Side-chain changes in a minibinder against a COQ10 START domain protein

The target is the coenzyme Q-binding protein COQ10 START domain-containing protein from Pseudonocardiaceae.

Target sequence: MRSYRFRSTWLVAAAPNLVFGAVVDLAGYPDWWPDVRSVRRIDDDTAELVCRATLPFELVLRLRRAVEDESAGRIRVDLSGDLEGFLAGRITDLGGTTRLEIVQEVVAHKRILRRFDRVARPVFRANHALMMGRGRRGLVAHLTNGI

Starting binder sequence: SEDEITRERFARIMRRMARLLRRAEREGDREAARELVALFRSLLSILFGKEAVDAYSEEEFYDILRNA

This is the structural model for those sequences.
């Protein structure tokens, strides 16, 4: 049972504070990230997200805020549920464009991914890439009103 | 939609791919390797669309599966 590691870089033509605000607002994710199907607040720091990208299963995740440091441009959430691990974000102001670097390291607890690990890994990695692509495009559209 | 696959179909595809991979690697079955690549390509066509998948050769797909 090996972890998945993912790295993504999103370039967003919006001010860093707008990117930070959207990323930390978990309840707002379904408004711009189509793969995030629903969000349920558990407490001030914890939410349950139901995600479904292209593959025919949902991922039910609990996200717990760990770091939200706007001045340092750092975000971290701990993940539990169908994926276990963390997501970390770094925001850099490039002048007119904001760079959001995303690192995820997770173990998959979804049975179909665990049972068929070797052949499922490249498929799940592809599914994740699609989800992240839609997230990037959705965030860009959301912050520029260009849906 | 017509482009979506069911959970049941997905599970069947995963099971078949796992069997083909085992035959290709442990038994040296070259036909199993070709069938594995064809099935993987077909699955990715359903997920990403045919045009994106057509950009890759059979050898490139096998390398992805072998090194996963």
């Amino acid at each position: 049972m090996r972890s998945y590691r993912f790295r993504s870089t999103w370039l967003v033509a919006a001010a860093p504070n707008l990117v930070f605000g959207a990323v930390v607002d978990l309840a707002g994710y379904p408004d711009w990230w189509p793969d995030v199907r629903s969000v349920r607040r558990i407490d001030d720091d914890t939410a349950e997200l139901v995600c479904r990208a292209t593959l025919p299963f949902e991922l039910v995740l609990r996200l717990r805020r760990a770091v939200e440091d706007e001045s340092a441009g750092r975000i971290r959430v701990d993940l539990s549920g169908d994926l276990e691990g963390f997501l970390a974000g770094r925001i850099t102001d490039l002048g007119g464009t904001t760079r959001l670097e995303i690192v995820q390291e997770v173990v998959a607890h979804k049975r179909i991914l665990r049972r068929f690990d070797r052949v499922a890994r490249p498929v799940f990695r592809a599914n994740h890439a699609l989800m992240m692509g839609r997230g990037r495009r959705g965030l860009v559209a959301h912050l520029t009103n260009g849906i | 939609s017509e482009d979506e696959i069911t959970r049941e179909r997905f599970a069947r595809i995963m099971r078949r791919m796992a069997r083909l991979l085992r035959r290709a690697e442990r038994e040296g079955d070259r036909e199993a390797a070709r069938e594995l690549v064809a099935l993987f390509r077909s699955l990715l066509s359903i997920l990403f669309g045919k045009e994106a998948v057509d950009a890759y050769s059979e050898e490139e797909f096998y390398d992805i599966l072998r090194n996963a």

All structures and binding effects described here are computed predictions, not experimental measurements.

The first variant makes the changes Met17Trp + Arg66Trp in the starting binder, which serves as the current lead. Met17, in helix 1, rests on target Val119, while Arg66, in helix 4, only grazes target Arg118. The pair is predicted to destabilize the complex severely. No reliable binding arrangement emerges, so there are no new contacts to interpret. Tryptophan may be too bulky at one or both sites.

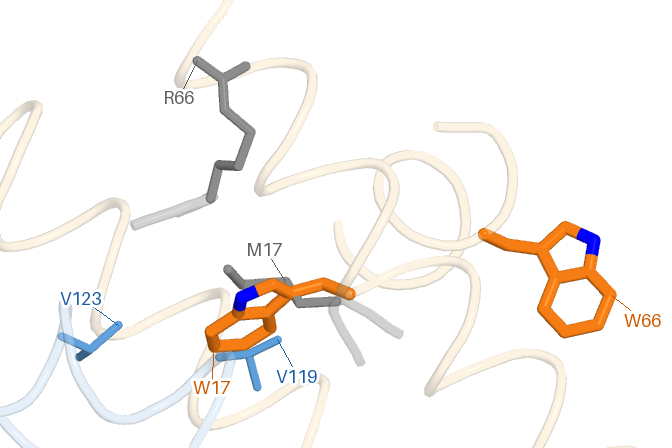
Met17Trp + Arg66Trp near target Val119 and Val123, with old side chains in gray, new ones in orange and target residues in blue. The close-ups each come from a single predicted structure, whose polar contacts are dashed; the text goes by what most predictions agree on, which may be fewer bonds.

Phe10Arg + Leu21Val alters two residues of binder helix 1. Phe10 sits among target Leu55, Pro56, Phe57, Ile112 and Val123, and Leu21 lies against target Arg118 and Val119. A large destabilization is predicted, and the binder cannot be placed with confidence. Putting a charge into such a nonpolar patch is a likely cost, although the shorter side chain at position 21 may contribute.

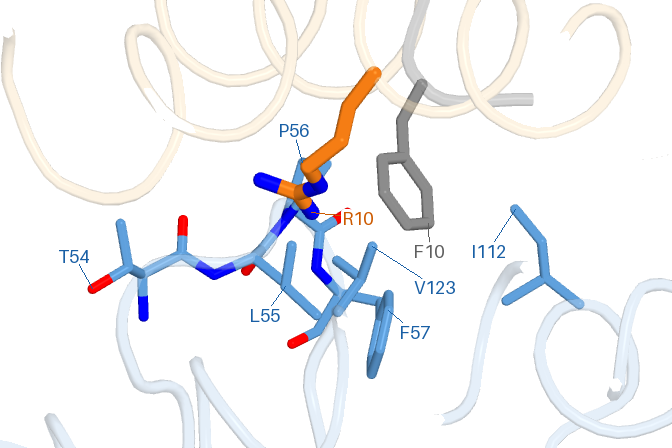
Phe10Arg, overlaid on the current lead's pose, with target Leu55, Pro56, Phe57, Ile112 and Val123.

Phe10Trp + Met14Trp enlarges the same phenylalanine together with Met14, which lies one turn along the helix and touches target Phe116, Val119 and Ala120. This variant is predicted to destabilize the complex greatly, leaving its geometry uncertain. Both new side chains are hydrophobic, which suggests that size or shape is the difficulty.

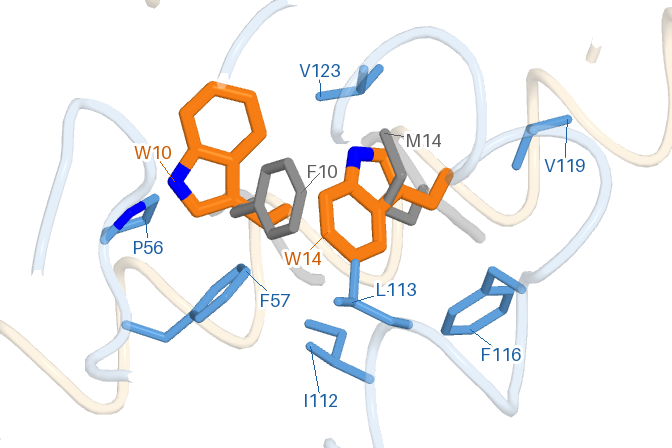
Phe10Trp + Met14Trp with target Pro56, Phe57, Ile112, Phe116 and Val119.

In Arg7Pro + Glu58Asp, the binder's Arg7, early in helix 1, only brushes target Pro56 and Phe57, and Glu58, in helix 4, has no lasting target contact. Together the changes are predicted to stabilize the complex substantially, and both are carried forward in the current lead. Pro7 settles against target Pro56, and binder Met14 gains contact with target Ile112. A nonpolar ring plausibly suits this target loop better than a charged group, and proline is often tolerated near the start of a helix. The share due to Asp58 cannot be separated.

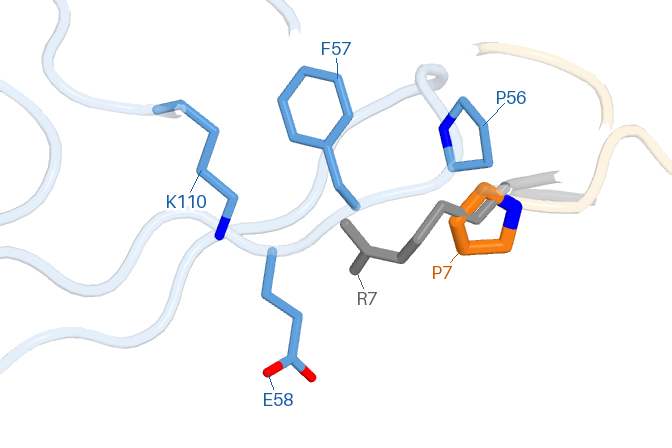
Arg7Pro beside target Pro56, Phe57, Glu58 and Lys110.

Leu21Asp + Ala68Tyr replaces the leucine lying on target Arg118 and Val119, along with the binder's terminal alanine, which touches target Arg121 and Pro122 and makes a backbone hydrogen bond to target Arg2. The predicted effect is to destabilize the complex. Asp21 keeps its neighbors and adds a salt bridge to target Arg118, while Tyr68 meets target Pro122 and Arg125, its backbone hydrogen bond moving to target Arg121. However, binder Met14 loses target Val119, binder Ile64 loses target Pro122, and binder Arg66 loses a backbone hydrogen bond to target Arg118. These losses may outweigh the new charge pair.

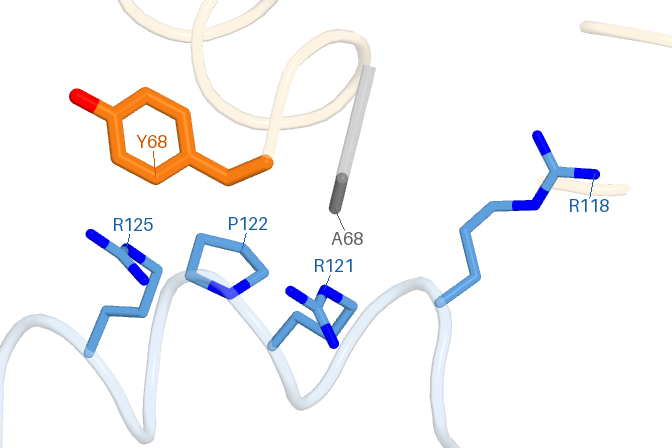
Ala68Tyr with target Arg118, Arg121, Pro122 and Arg125.

Phe10Val changes only the binder ring that spans target Leu55, Pro56, Phe57, Ile112 and Val123. On its own, it is predicted to destabilize the complex sharply. Of that patch, Val10 reaches just Pro56 and Ile112. Binder Met14 picks up target Val123, but binder Leu21 loses target Val119. Valine appears too short to bridge the target's loop and helical surfaces as phenylalanine does.

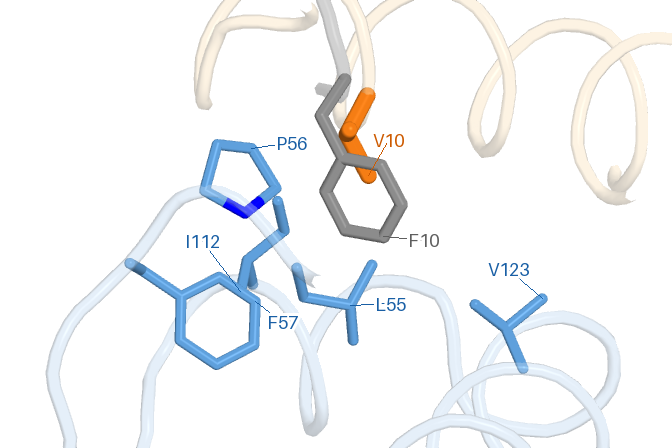
Phe10Val among target Leu55, Pro56, Phe57, Ile112 and Val123.

Met14Thr + Ala18Gly acts on the middle of binder helix 1. In the current lead, Met14 contacts target Ile112, Phe116, Val119 and Ala120, and Ala18 lightly touches target Phe116 and Val119. The complex is predicted to be strongly destabilized, with no dependable placement of the binder. Both changes remove nonpolar surface and introduce residues less favorable to a helix, so packing, folding or both may suffer.

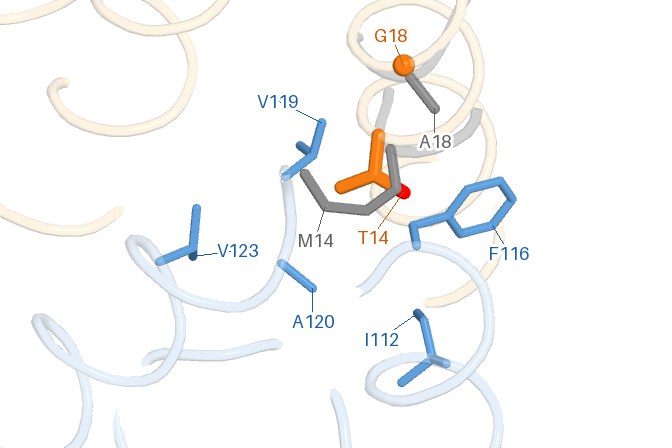
Met14Thr + Ala18Gly with target Ile112, Phe116, Val119 and Ala120.

Leu43Met exchanges a residue of binder helix 2 that leans on target Val123. The change is predicted to destabilize the complex. Met43 touches the same valine, so the contacts do not explain the difference. Possibly the more flexible methionine costs more to hold in place.

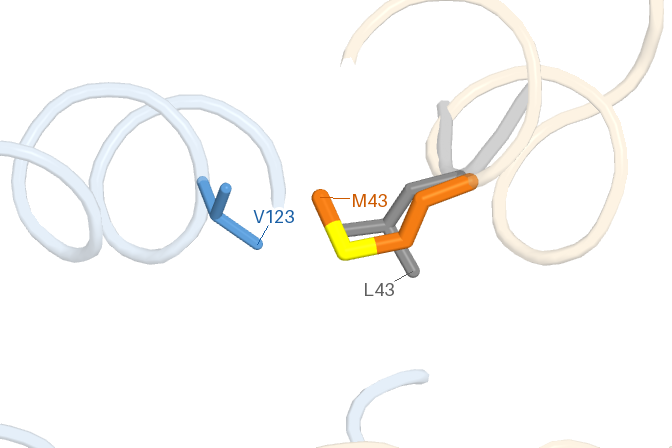
Leu43Met next to target Val123.

Also in binder helix 2, Leu44Met + Phe48Asp replaces a leucine in marginal contact with target Val123 and a phenylalanine lying against target Thr54, Ala126, Asn127 and Leu130. The prediction is a large destabilization, without a well-defined bound structure. A carboxylate beside target Ala126 and Leu130 would probably be poorly solvated, though an effect of Met44 cannot be excluded.

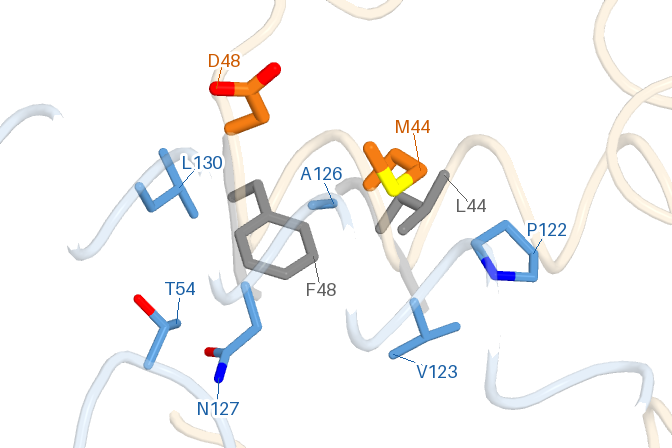
Leu44Met + Phe48Asp with target Thr54, Val123, Ala126, Asn127 and Leu130.

Met14Thr + Val53Ala revisits the binder methionine that covers target Ile112, Phe116, Val119 and Ala120, now alongside a helix 3 valine with no persistent target contact. These changes are predicted to destabilize the complex heavily. Thr14 retains only target Phe116 and Val119, and Ala53 stays out of the interface. Binder Leu21 loses target Val119, while binder Ala68 gains target Arg118. Reduced packing at position 14 is the more direct explanation, but Ala53 could affect the binder's own fold.

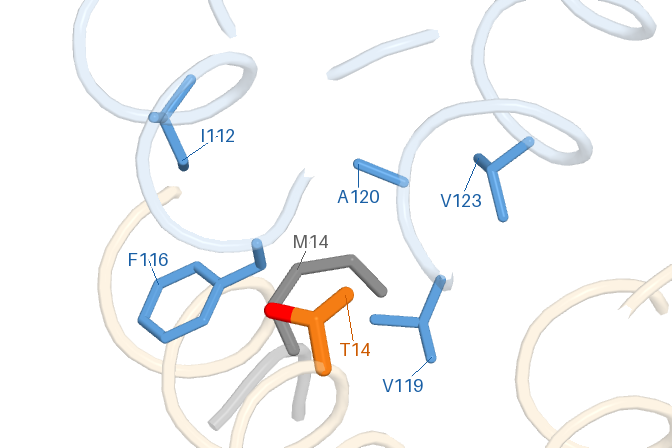
Met14Thr with target Ile112, Phe116, Val119, Ala120 and Val123.

Phe10Leu + Met14Gly shortens the two binder side chains that together stretch from the target's Leu55 to Phe57 loop across to its Phe116, Val119 and Ala120. The variant is predicted to destabilize the complex greatly, and no trustworthy arrangement results. Leucine lacks the flat ring and glycine has no side chain, so the center of the interface is probably left underfilled.

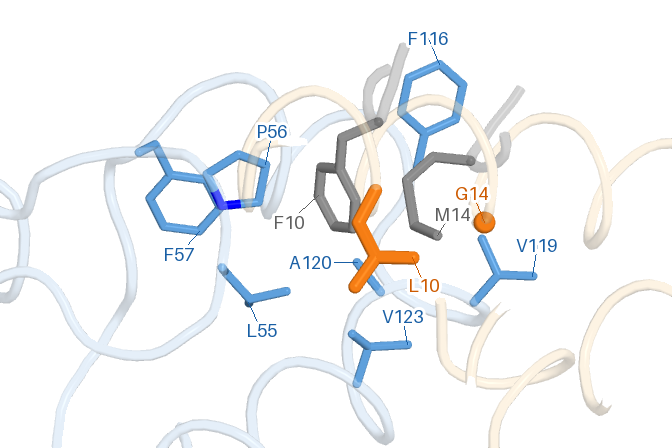
Phe10Leu + Met14Gly, overlaid on the current lead's pose, with target Leu55, Pro56, Phe57, Phe116 and Val119.

Phe48Met + Phe61Leu replaces two binder rings. Phe48 contacts target Thr54, Ala126, Asn127 and Leu130, whereas Phe61, in helix 4, makes no consistent target contact. This combination is predicted to stabilize the complex, and it becomes the current lead. Met48 only skims target Ala126 and Leu130, and Leu61 remains outside the interface, so the contacts do not account for the gain. Packing within the binder may improve through either change. In this setting, at least, position 48 does not need an aromatic ring.

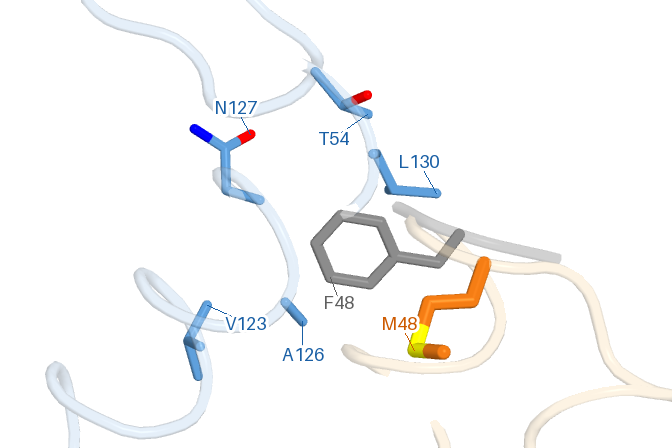
Phe48Met with target Thr54, Ala126, Asn127 and Leu130.

Pro7Phe returns to the start of binder helix 1, where the proline rests on target Pro56. The single change is predicted to stabilize the complex and joins the current lead. Phe7 lies against target Phe57 and Ile112, while binder Met14 gives up its contact with that isoleucine. The larger ring probably extends the hydrophobic cluster around binder Phe10, covering surface that neither arginine nor proline engages well.

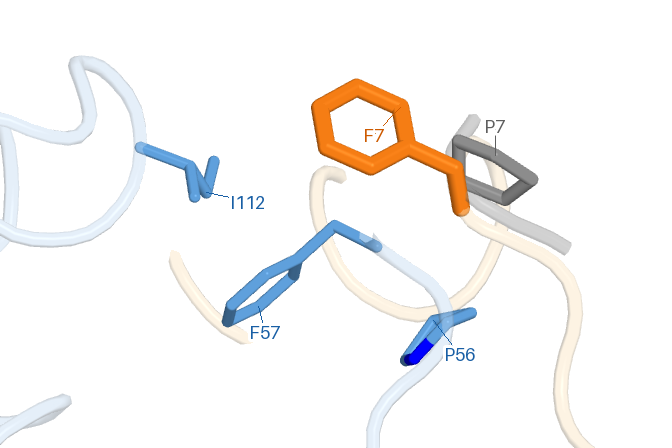
Pro7Phe with target Pro56, Phe57 and Ile112.

Arg15Trp replaces an arginine of binder helix 1 that lies along target Phe116. A strong destabilization of the complex is predicted. Trp15 contacts target Val119 instead, and the binder sits differently on the target. The rigid indole may not fit where the flexible arginine does, or it may favor a competing, poorer arrangement.

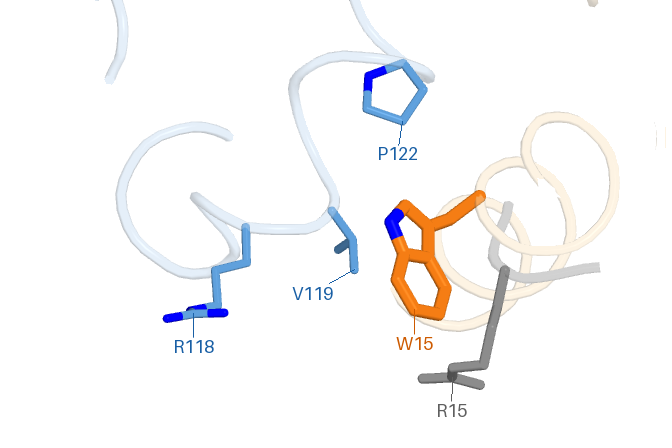
Arg15Trp with target Arg118, Val119 and Pro122, the earlier binder overlaid on the variant's pose.

Met14Ile + Glu25Asp keeps the chemical class of two binder residues in helix 1. Met14 touches target Phe116, Val119 and Ala120, and Glu25 forms a salt bridge with target Arg118. The pair is predicted to destabilize the complex severely, and the binder's position becomes uncertain. Isoleucine branches close to the backbone and may fit poorly in methionine's place, while aspartate may be too short to maintain the salt bridge.

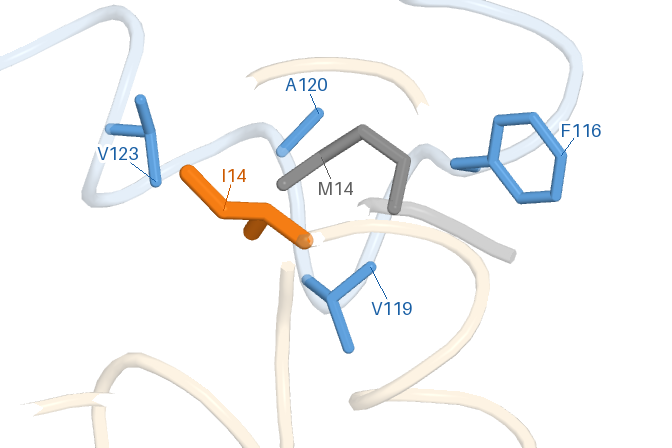
Met14Ile, overlaid on the current lead's pose, with target Phe116, Val119, Ala120 and Val123.

Phe10Val is now made in a binder that carries Phe7, with Phe10 still contacting target Leu55, Pro56, Phe57, Ile112 and Val123. Again it is predicted to destabilize the complex sharply, this time with no reliable bound geometry. Although the two rings share target neighbors, Phe7 apparently cannot stand in for Phe10.

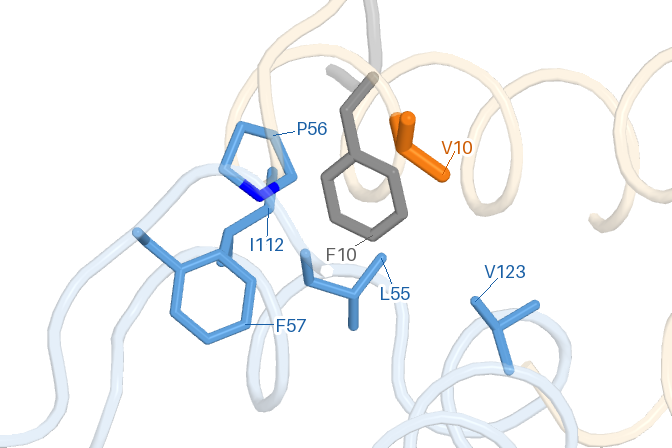
Phe10Val, overlaid on the current lead's pose, with target Leu55, Pro56, Phe57, Ile112 and Val123.

Ile5Trp alters the loop before binder helix 1, where Ile5 touches target Pro56. The complex is predicted to be greatly destabilized, and new contacts cannot be assigned with confidence. One possibility is that this edge of the interface accommodates an aliphatic side chain but has no room for an indole.

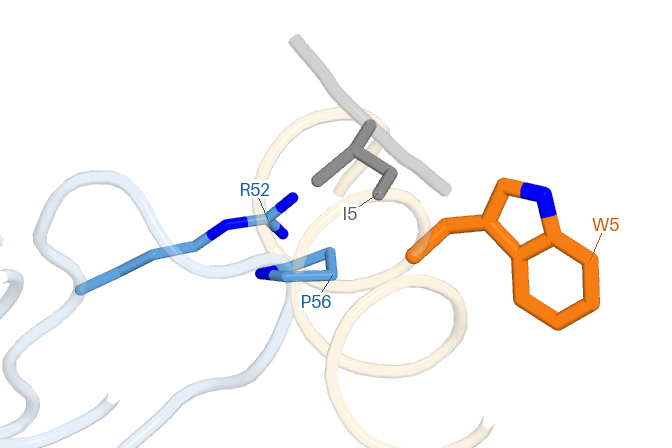
Ile5Trp, overlaid on the current lead's pose, with target Arg52 and Pro56.

Leu47Phe + Leu61Phe changes a leucine of binder helix 2 that sits against target Thr54 and Leu55, and restores the original ring at position 61, which has no regular target contact. The changes are predicted to destabilize the complex strongly, giving no dependable arrangement. Phe47 may crowd the target loop, and Phe61 may undo part of the earlier gain, but the two effects cannot be told apart.

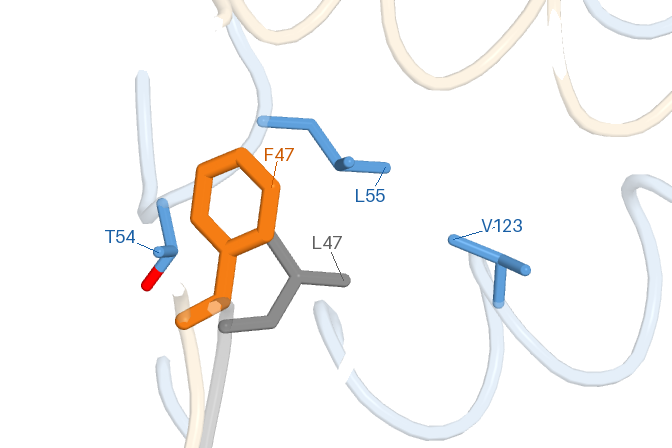
Leu47Phe, overlaid on the current lead's pose, with target Thr54, Leu55 and Val123.

The best design overall is therefore the lead obtained with Pro7Phe. It differs from the start by Arg7Phe + Phe48Met + Glu58Asp + Phe61Leu and is predicted to form a far more stable complex, with a confidently modelled interface.

Final binder sequence: SEDEITFERFARIMRRMARLLRRAEREGDREAARELVALFRSLLSILMGKEAVDAYSDEELYDILRNA

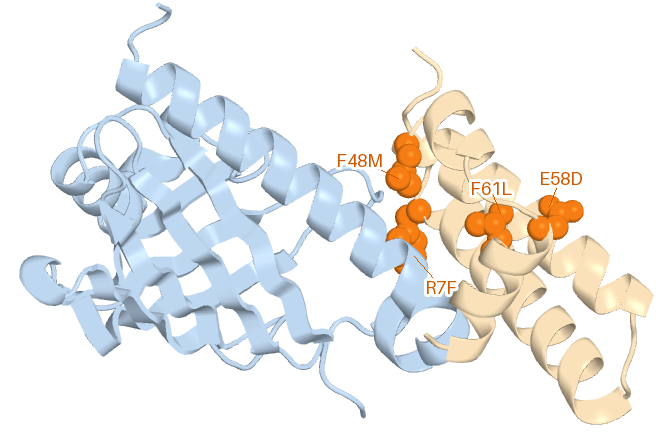
The whole final complex, with the target in pale blue, the binder in pale orange and the side chains that differ from the start as orange spheres.

Against this target, the predictions favor a closely fitted, largely hydrophobic face centered on binder helix 1. Phenylalanine at position 10 links the target's Leu55 to Phe57 loop with its Ile112 and Val123, and another at position 7 extends that cluster. Position 14 appears to want a long, unbranched methionine over target Phe116, Val119 and Ala120, although it is never changed alone. Around these, the favored binder keeps Ile5 on target Pro56, Arg15 and Ala18 on target Phe116, Met17 and Leu21 on target Val119, and Glu25 paired with target Arg118.

Nonpolar support comes from binder Phe40 and Leu43 at target Val123, binder Leu47 at target Thr54 and Leu55, and binder Ile64 and Ala68 at target Pro122. The predictions argue directly against valine at binder position 10, tryptophan at 5 or 15, and methionine at 43. With less certainty, because the changes come in pairs, they also disfavor shrinking or branching position 14, placing charge at 10, 21 or 48, and adding bulk at 10, 14, 17 or 47. Throughout, they favor matching each side chain's shape to its site over simply adding hydrophobic surface.